A protein surface that mixes arginines with exposed nonpolar side chains sets a binder two tasks at once: it must accommodate positive charges that are already well solvated, and it must fit closely enough to cover the greasy patches. The copper resistance protein CopC from Rhodospirillales presents such a surface, and the binder considered here is a nanobody.

Target sequence: MIPRRAMFGAPLLIAGPARAHSELRSSEPANGARLTSPPEMLTLRFNEGVWLTAVTLHDEAGRSVRLPLSRDITPRPIEQLAAPALGTGAWRLEWRAISADGHPVRGTIRFTIAPMP

Starting nanobody: EVQLVESGGGLVQPGGSLRLSCAASGFTFSEFEMSWVRQAPGKGLEWIGTILVDGNTLYNPSLKSLVTISRDNSKNTLYLQMNSLRAEDTATYYCAADDLDIFVEGDGHFDYWGQGTTVTVSS

Predicted starting complex, target first:
Amino acid sequence: MIPRRAMFGAPLLIAGPARAHSELRSSEPANGARLTSPPEMLTLRFNEGVWLTAVTLHDEAGRSVRLPLSRDITPRPIEQLAAPALGTGAWRLEWRAISADGHPVRGTIRFTIAPMP
Amino acid sequence: EVQLVESGGGLVQPGGSLRLSCAASGFTFSEFEMSWVRQAPGKGLEWIGTILVDGNTLYNPSLKSLVTISRDNSKNTLYLQMNSLRAEDTATYYCAADDLDIFVEGDGHFDYWGQGTTVTVSS
Repeated sequence: MIPRRAMFGAPLLIAGPARAHSELRSSEPANGARLTSPPEMLTLRFNEGVWLTAVTLHDEAGRSVRLPLSRDITPRPIEQLAAPALGTGAWRLEWRAISADGHPVRGTIRFTIAPMP
Repeated sequence: EVQLVESGGGLVQPGGSLRLSCAASGFTFSEFEMSWVRQAPGKGLEWIGTILVDGNTLYNPSLKSLVTISRDNSKNTLYLQMNSLRAEDTATYYCAADDLDIFVEGDGHFDYWGQGTTVTVSS
């Protein structure tokens, strides 16, 4: 499906303090990691508290799974999720969050799962 | 064409209640995450909350006791109920939507925005 986008003028944004308030600082698996076995947990560490709203894993074939999230209303700088059973191959994790100042932020983590050489 | 049209704004007395509506068209409403955001004059955007596709709602903790977000998928309409309104709630209120099939990395804006509806709480 081709994504569609409203062509209305966006609201006039009045910027607050400096940008880049929320960003992913690190993850487990780390971006670019090569794993020899499927991870049991996925960890996302942000520079500040965020409301994580979606995590979706994509395999090499383009199949995707949305992970269940805790709906704790407190913004959290560290989110830990149980990993589903992941097969070998390349994986792409897409995450979405709302920063504490109300801006959406999004990112990807890529990793591979391959048997020991 | 995606359209989001807010309504229900206007002048209201302090202590009053108001329900805003956001009529949506041009997409499968039940498959989108929907948000309310407001902007007081001279201030930045303030996220109010997001209702997810599974029906769970996330709220800005500072506003949680004052607002309720709901959706009616049969009417393609998002609602914001506000109670005990104060002068500081004077703002333009925007409906916003995220298309889960669109992914652009980084610090960004919601994918679609309405034009906003203005609420004025006058003492």

All structures and effects on binding described here are computed predictions, not measurements. Residues are numbered sequentially along each chain, with no antibody numbering scheme. Each design is compared with the parent sequence, the best so far, and its replacements are kept only if it does better.

We begin with D99E and F110S in the nanobody's third binding loop, CDR3. The backbone of D99 hydrogen-bonds to target R96, while F110 rests on target I98 and P104. The pair is expected to hurt binding severely, and no reliable complex emerges. Serine would leave a nonpolar patch uncovered, although the change at 99 may also contribute.

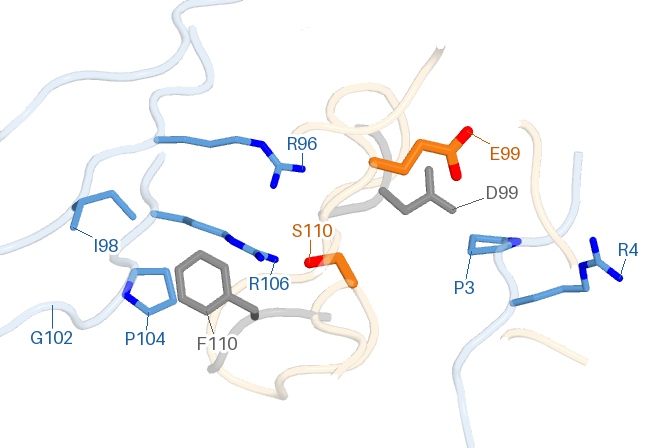
F110S and D99E laid onto the parent's pose, with old side chains in gray, new ones in orange, and target residues, including R96, I98 and P104, in blue. Each close-up shows one of several predicted models, with close polar atoms joined by dashes; the text follows the consensus of the predictions, so the two can differ.

In CDR1, E33P replaces a glutamate that forms a salt bridge with target R66. This is expected to help, and P33 enters the parent sequence. Proline only grazes target T53, but hydrogen bonds appear from binder E31, N56 and H109 to target R66, R71 and R106, respectively. Its restricted backbone may favor a loop shape worth more than the lost salt bridge.

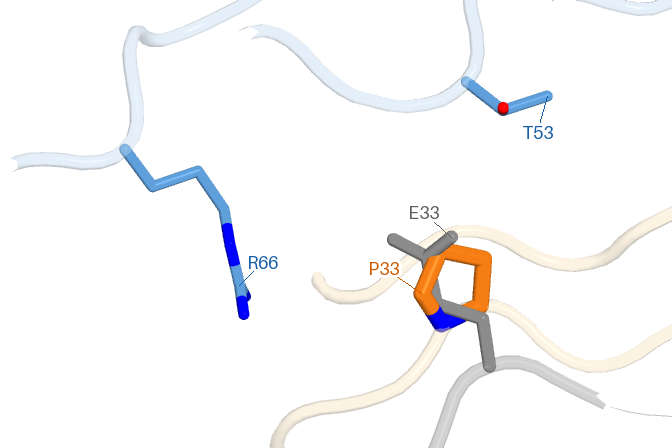
E33P beside target T53 and R66.

Consider N56S with D98E. N56, in CDR2, lies against target R71 and bonds to its backbone, while D98 pairs with target R96 and R106. Together the replacements are expected to hurt. S56 still bonds to R71, and E98 keeps both salt bridges while reaching target P104, so the contacts offer no clear explanation.

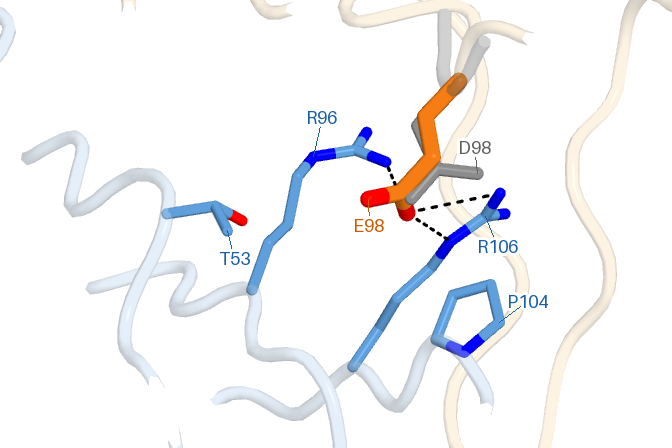
D98E among target R96, P104 and R106.

L52Q and T57I both fall in CDR2, where binder L52 sits against target T53 and binder T57 brushes target I73. This design is expected to hurt greatly. Q52 bonds to the backbone of T53 and I57 remains peripheral, but the nanobody shifts, losing links to target R66, R71 and T108. One new hydrogen bond apparently cannot repay a disturbed fit.

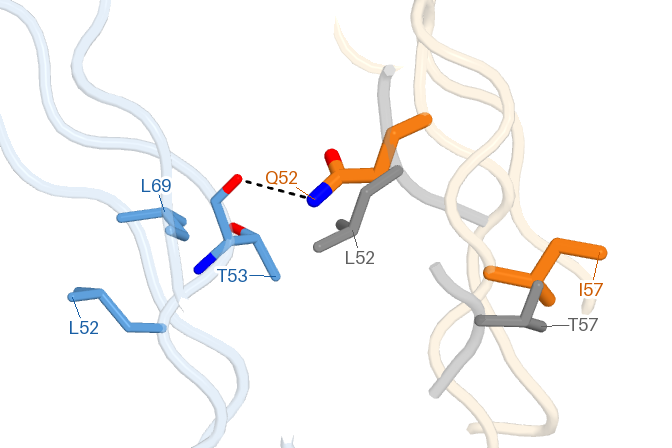
L52Q and T57I near the target's L52, T53 and L69.

T50S shortens a CDR2 residue in light contact with target T53 and I98, and D99W alters the residue whose backbone bonds to target R96. The combination is expected to hurt badly, leaving no dependable pose. Even a backbone contact could suffer if a bulky side chain reshapes the loop, but neither replacement is tested alone.

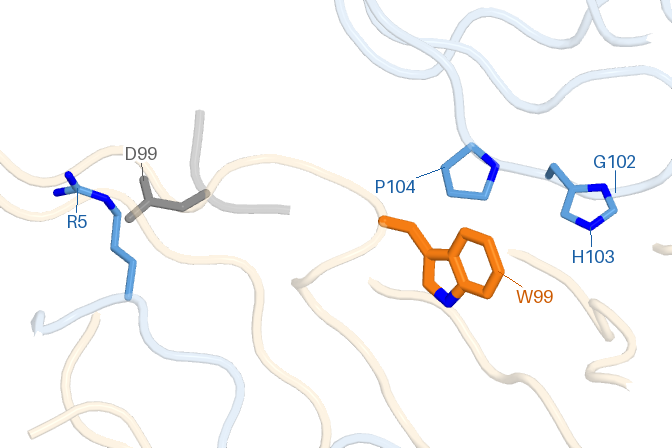
D99W laid onto the parent's pose near target R5, H103 and P104.

Next come D54E, at a CDR2 salt bridge to target R71, and Y112Q, at a CDR3 residue that skims target R4 and A6. These are expected to hurt substantially, and the binding geometry becomes uncertain. Glutamate may carry the charge too far out, or the loop may need its tyrosine.

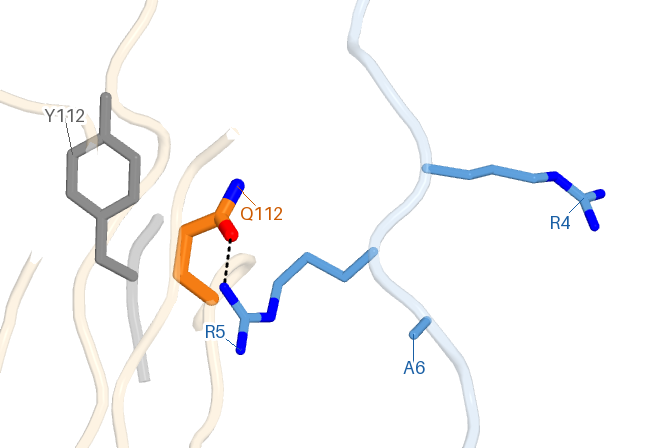
Y112Q beside target R4, R5 and A6.

N56S, at the contact with target R71, is now paired with H109Y. Binder H109 touches target L13 and bonds through its backbone to target R106. The design is expected to hurt sharply. Y109 retains the backbone bond but leaves L13, and S56 touches R71 without bonding to it. Both designs containing S56 fare poorly, which suggests, without proving, that asparagine fits better.

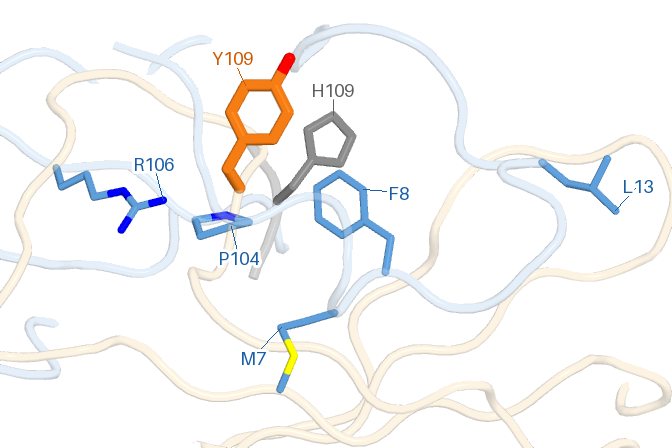
H109Y with target L13, P104 and R106.

G108L and F110I alter a stretch of CDR3 where G108 lightly meets target H103 and P104, and F110 covers target I98 and P104. They are expected to hurt a great deal, and the nanobody cannot be placed with confidence. Isoleucine may be a poor substitute for a flat ring, or leucine may crowd the loop.

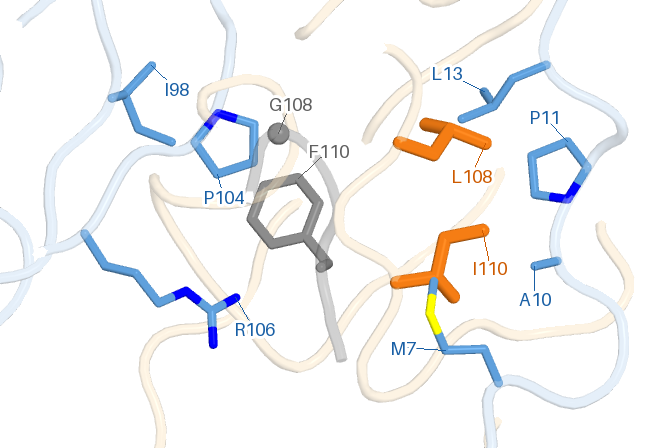
F110I and G108L laid onto the parent's pose near target I98, P104 and R106.

T50Y and G108E enlarge two residues with marginal contacts, the former to target T53 and I98, the latter to target H103 and P104. The enlargement is expected to hurt. Y50 packs more fully against its partners and E108 bonds to target H21, yet binder E31 and N56 lose their bonds to target R66 and R71. Local gains seem to come at the expense of the wider fit.

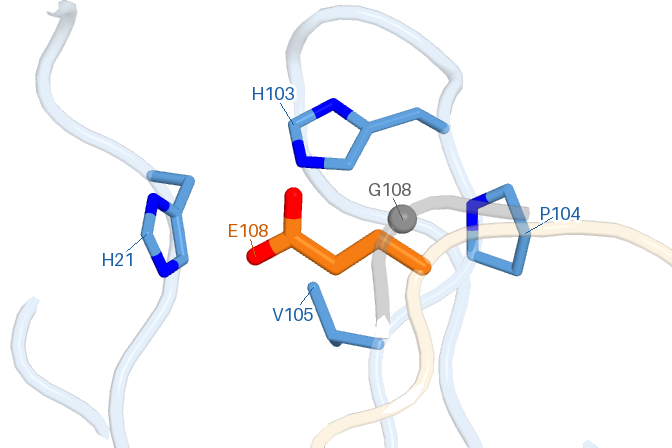
G108E among target H21, H103, P104 and V105.

Take E31W with E105A. The backbone of E31 bonds to target R66, while E105 lies over target G107 and T108 and bonds to the latter. This pair is expected to hurt. W31 preserves the backbone bond, but A105 only grazes target R106, and binder F103 loses its packing on target R106 through T108. A looser grip on that strand is a plausible cause.

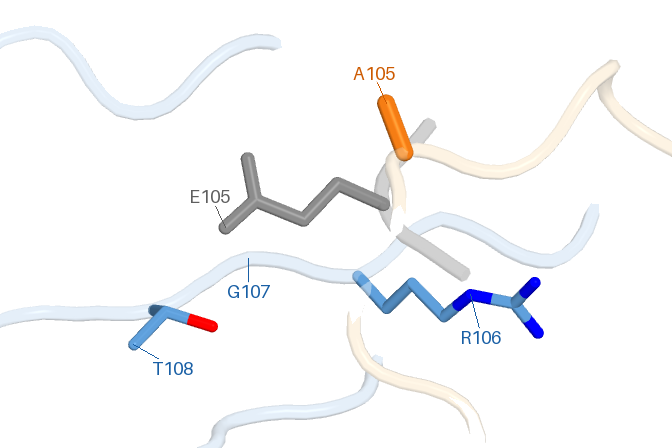
E105A beside target R106, G107 and T108.

D98L removes a charge paired with target R96 and R106, and F103R replaces a ring lying across target E94, R106, G107 and T108. The result is expected to hurt severely. The pose moves, with L98 against target P104 and R103 finding no lasting partner. Removing an acid and adding a base probably suits this arginine-rich surface poorly, even though binder D99 now pairs with R96.

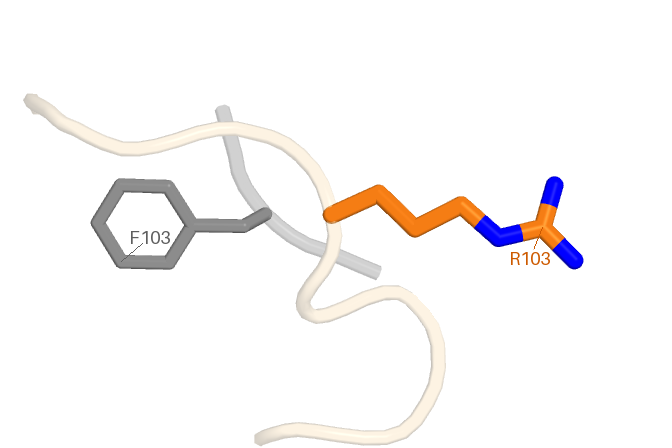
F103R, with the old binder laid onto the new pose and no target residue near enough to draw.

L52E places a carboxylate where the binder's leucine meets target T53. On its own, it is expected to hurt greatly, and no convincing complex remains. Taken with the glutamine design, this suggests that the position needs a nonpolar side chain, since a polar group must shed water to pack there.

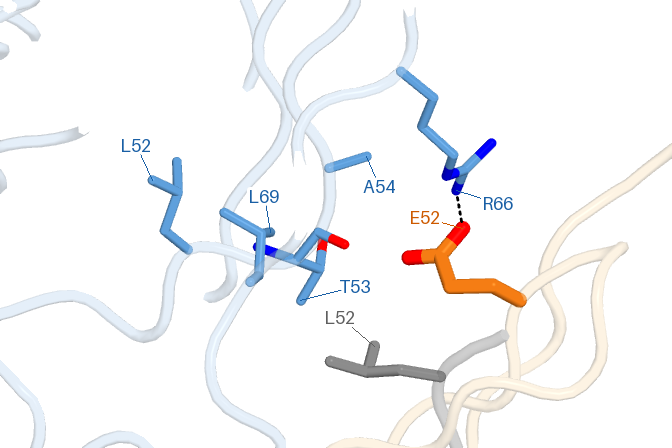
Binder L52E near target T53, A54 and L69.

Y112H exchanges one ring for another at a faint contact with target R4 and A6. It is expected to hurt badly. H112 still brushes R4, but the nanobody moves, and binder I102 and F103 lose contacts with target R96, E94 and G107. Tyrosine's own contacts cannot explain so large an effect; it may instead support the shape of CDR3.

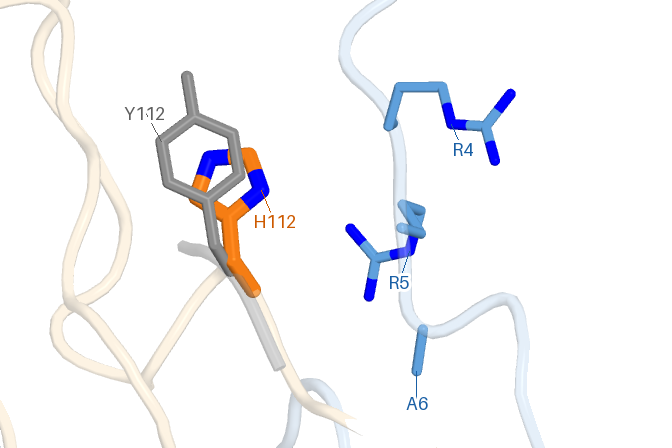
Y112H next to target R4, R5 and A6.

T50L changes the light contact with target T53 and I98, while D111Y replaces another aspartate bridging target R96 and R106. Jointly they are expected to hurt severely, with no trustworthy pose. Lost charge pairing is a likely reason, although every design that alters T50 also does poorly.

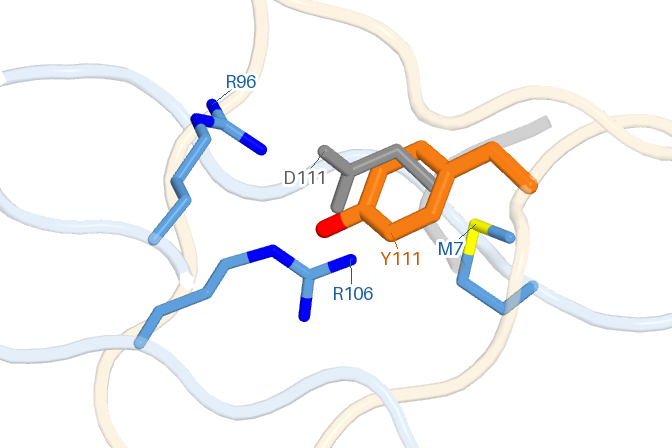
D111Y with target M7, R96 and R106.

H109D puts an acid at the position that touches target L13 and bonds to target R106. Predicted binding is essentially unchanged. D109 gives up L13 but keeps the backbone bond, and binder E105 and G108 gain bonds to the target backbone. These changes may offset one another, and the parent sequence retains histidine.

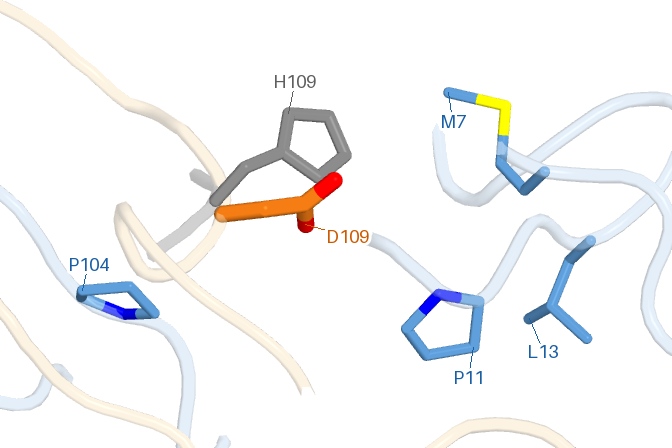
H109D near target P11, L13 and P104.

F103P and G108D replace the ring spanning target E94 and R106 through T108, and the glycine beside target H103 and P104. This design is expected to help, so both are carried forward. P103 meets target R92 and D108 skims P104. Binder D101 gains contacts with target H58 and R92, and binder V104 with R106, while L100 and E105 lose some of theirs. Proline may settle the loop differently, or the added acid may complement the target's charge.

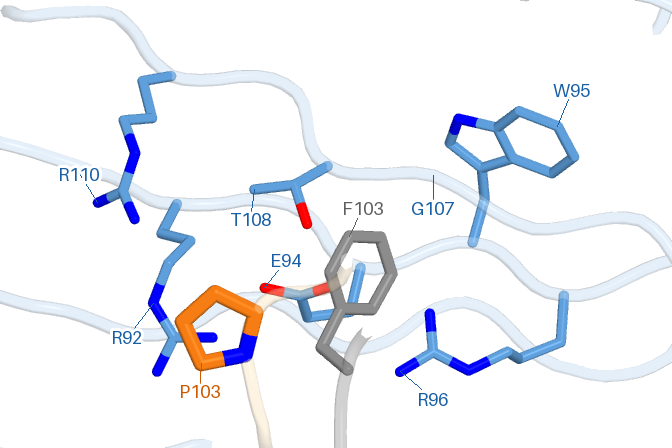
F103P among target R92, E94, G107 and T108.

On this parent sequence, D98S removes a partner of target R96 and R106, and D101E lengthens the residue contacting target H58 and R92. The two are expected to hurt greatly, and no reliable pose is found. As with leucine, serine at 98 cannot form the salt bridges, which may account for much of the loss.

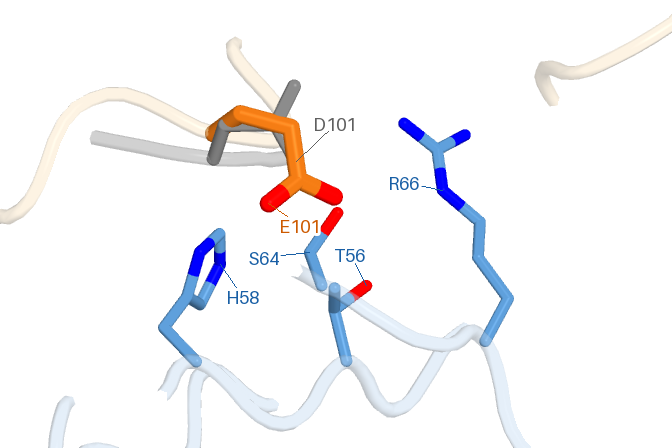
D101E laid onto the parent's pose near target T56, H58 and R66.

F32N changes a CDR1 residue that grazes target R66, and H109L changes one that now rests on target R5 while bonding to R106. They are expected to help, and both are kept. N32 has no steady partner, and L109 preserves the histidine's contacts. Elsewhere, binder E31 forms a salt bridge with R66, binder V53 packs against that arginine, and the backbone of binder D54 bonds to target R71, while contacts with target H58 and R92 disappear. The benefit thus seems indirect and cannot be assigned to either replacement.

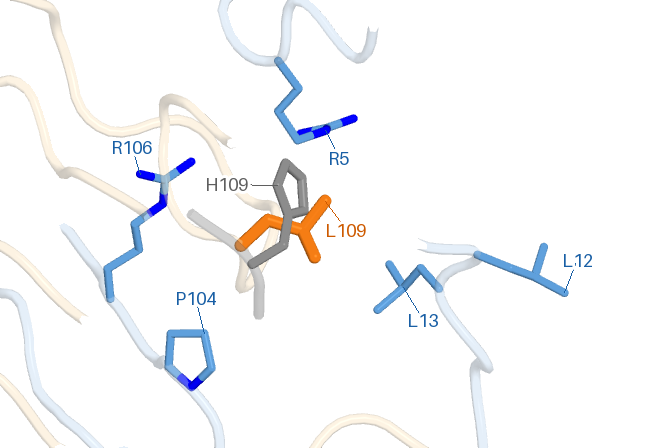
H109L beside target R5, L13 and R106.

The best design overall carries F32N, E33P, F103P, G108D and H109L. Its interface is modelled with confidence, and it is predicted to bind far better than the starting nanobody.

Final sequence: EVQLVESGGGLVQPGGSLRLSCAASGFTFSENPMSWVRQAPGKGLEWIGTILVDGNTLYNPSLKSLVTISRDNSKNTLYLQMNSLRAEDTATYYCAADDLDIPVEGDDLFDYWGQGTTVTVSS

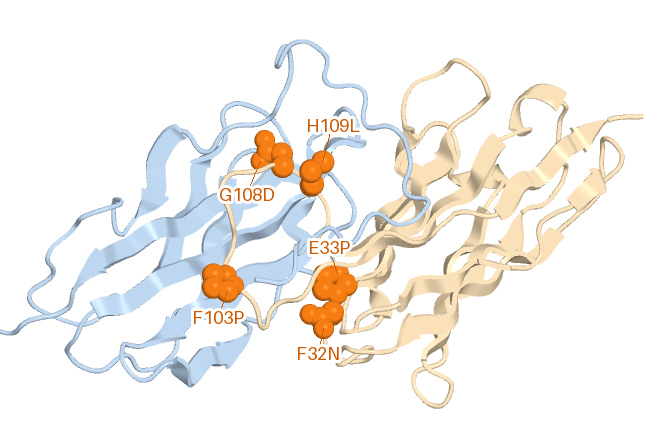
The final complex, with the target in pale blue, the binder in pale orange, and side chains that differ from the start as orange spheres.

The predictions favor a binder that meets this target's arginines with well-placed acids: D98 and D111 for target R96 and R106, D107 for target R5 and R106, D54 for target R71, and E31 for target R66. Nonpolar side chains complete the interface, with binder W47 on target W51 and I98, binder F110 on target I98 and P104, and binder L52 on target T53. At binder position 109, the bond to R106 comes from the backbone and survives every side chain tried.

Loop shape appears to matter as well. The predictions favor proline at binder position 33, tyrosine at 112 and, less certainly, asparagine at 56, along with the pairs P103 with D108 and N32 with L109. They argue against a polar residue at 52 and, on the evidence of paired replacements, against neutralizing 98 or 111, removing the ring at 110, or adding bulk at 50 or 99. A new contact is worth having only if the rest of the modelled interface still fits.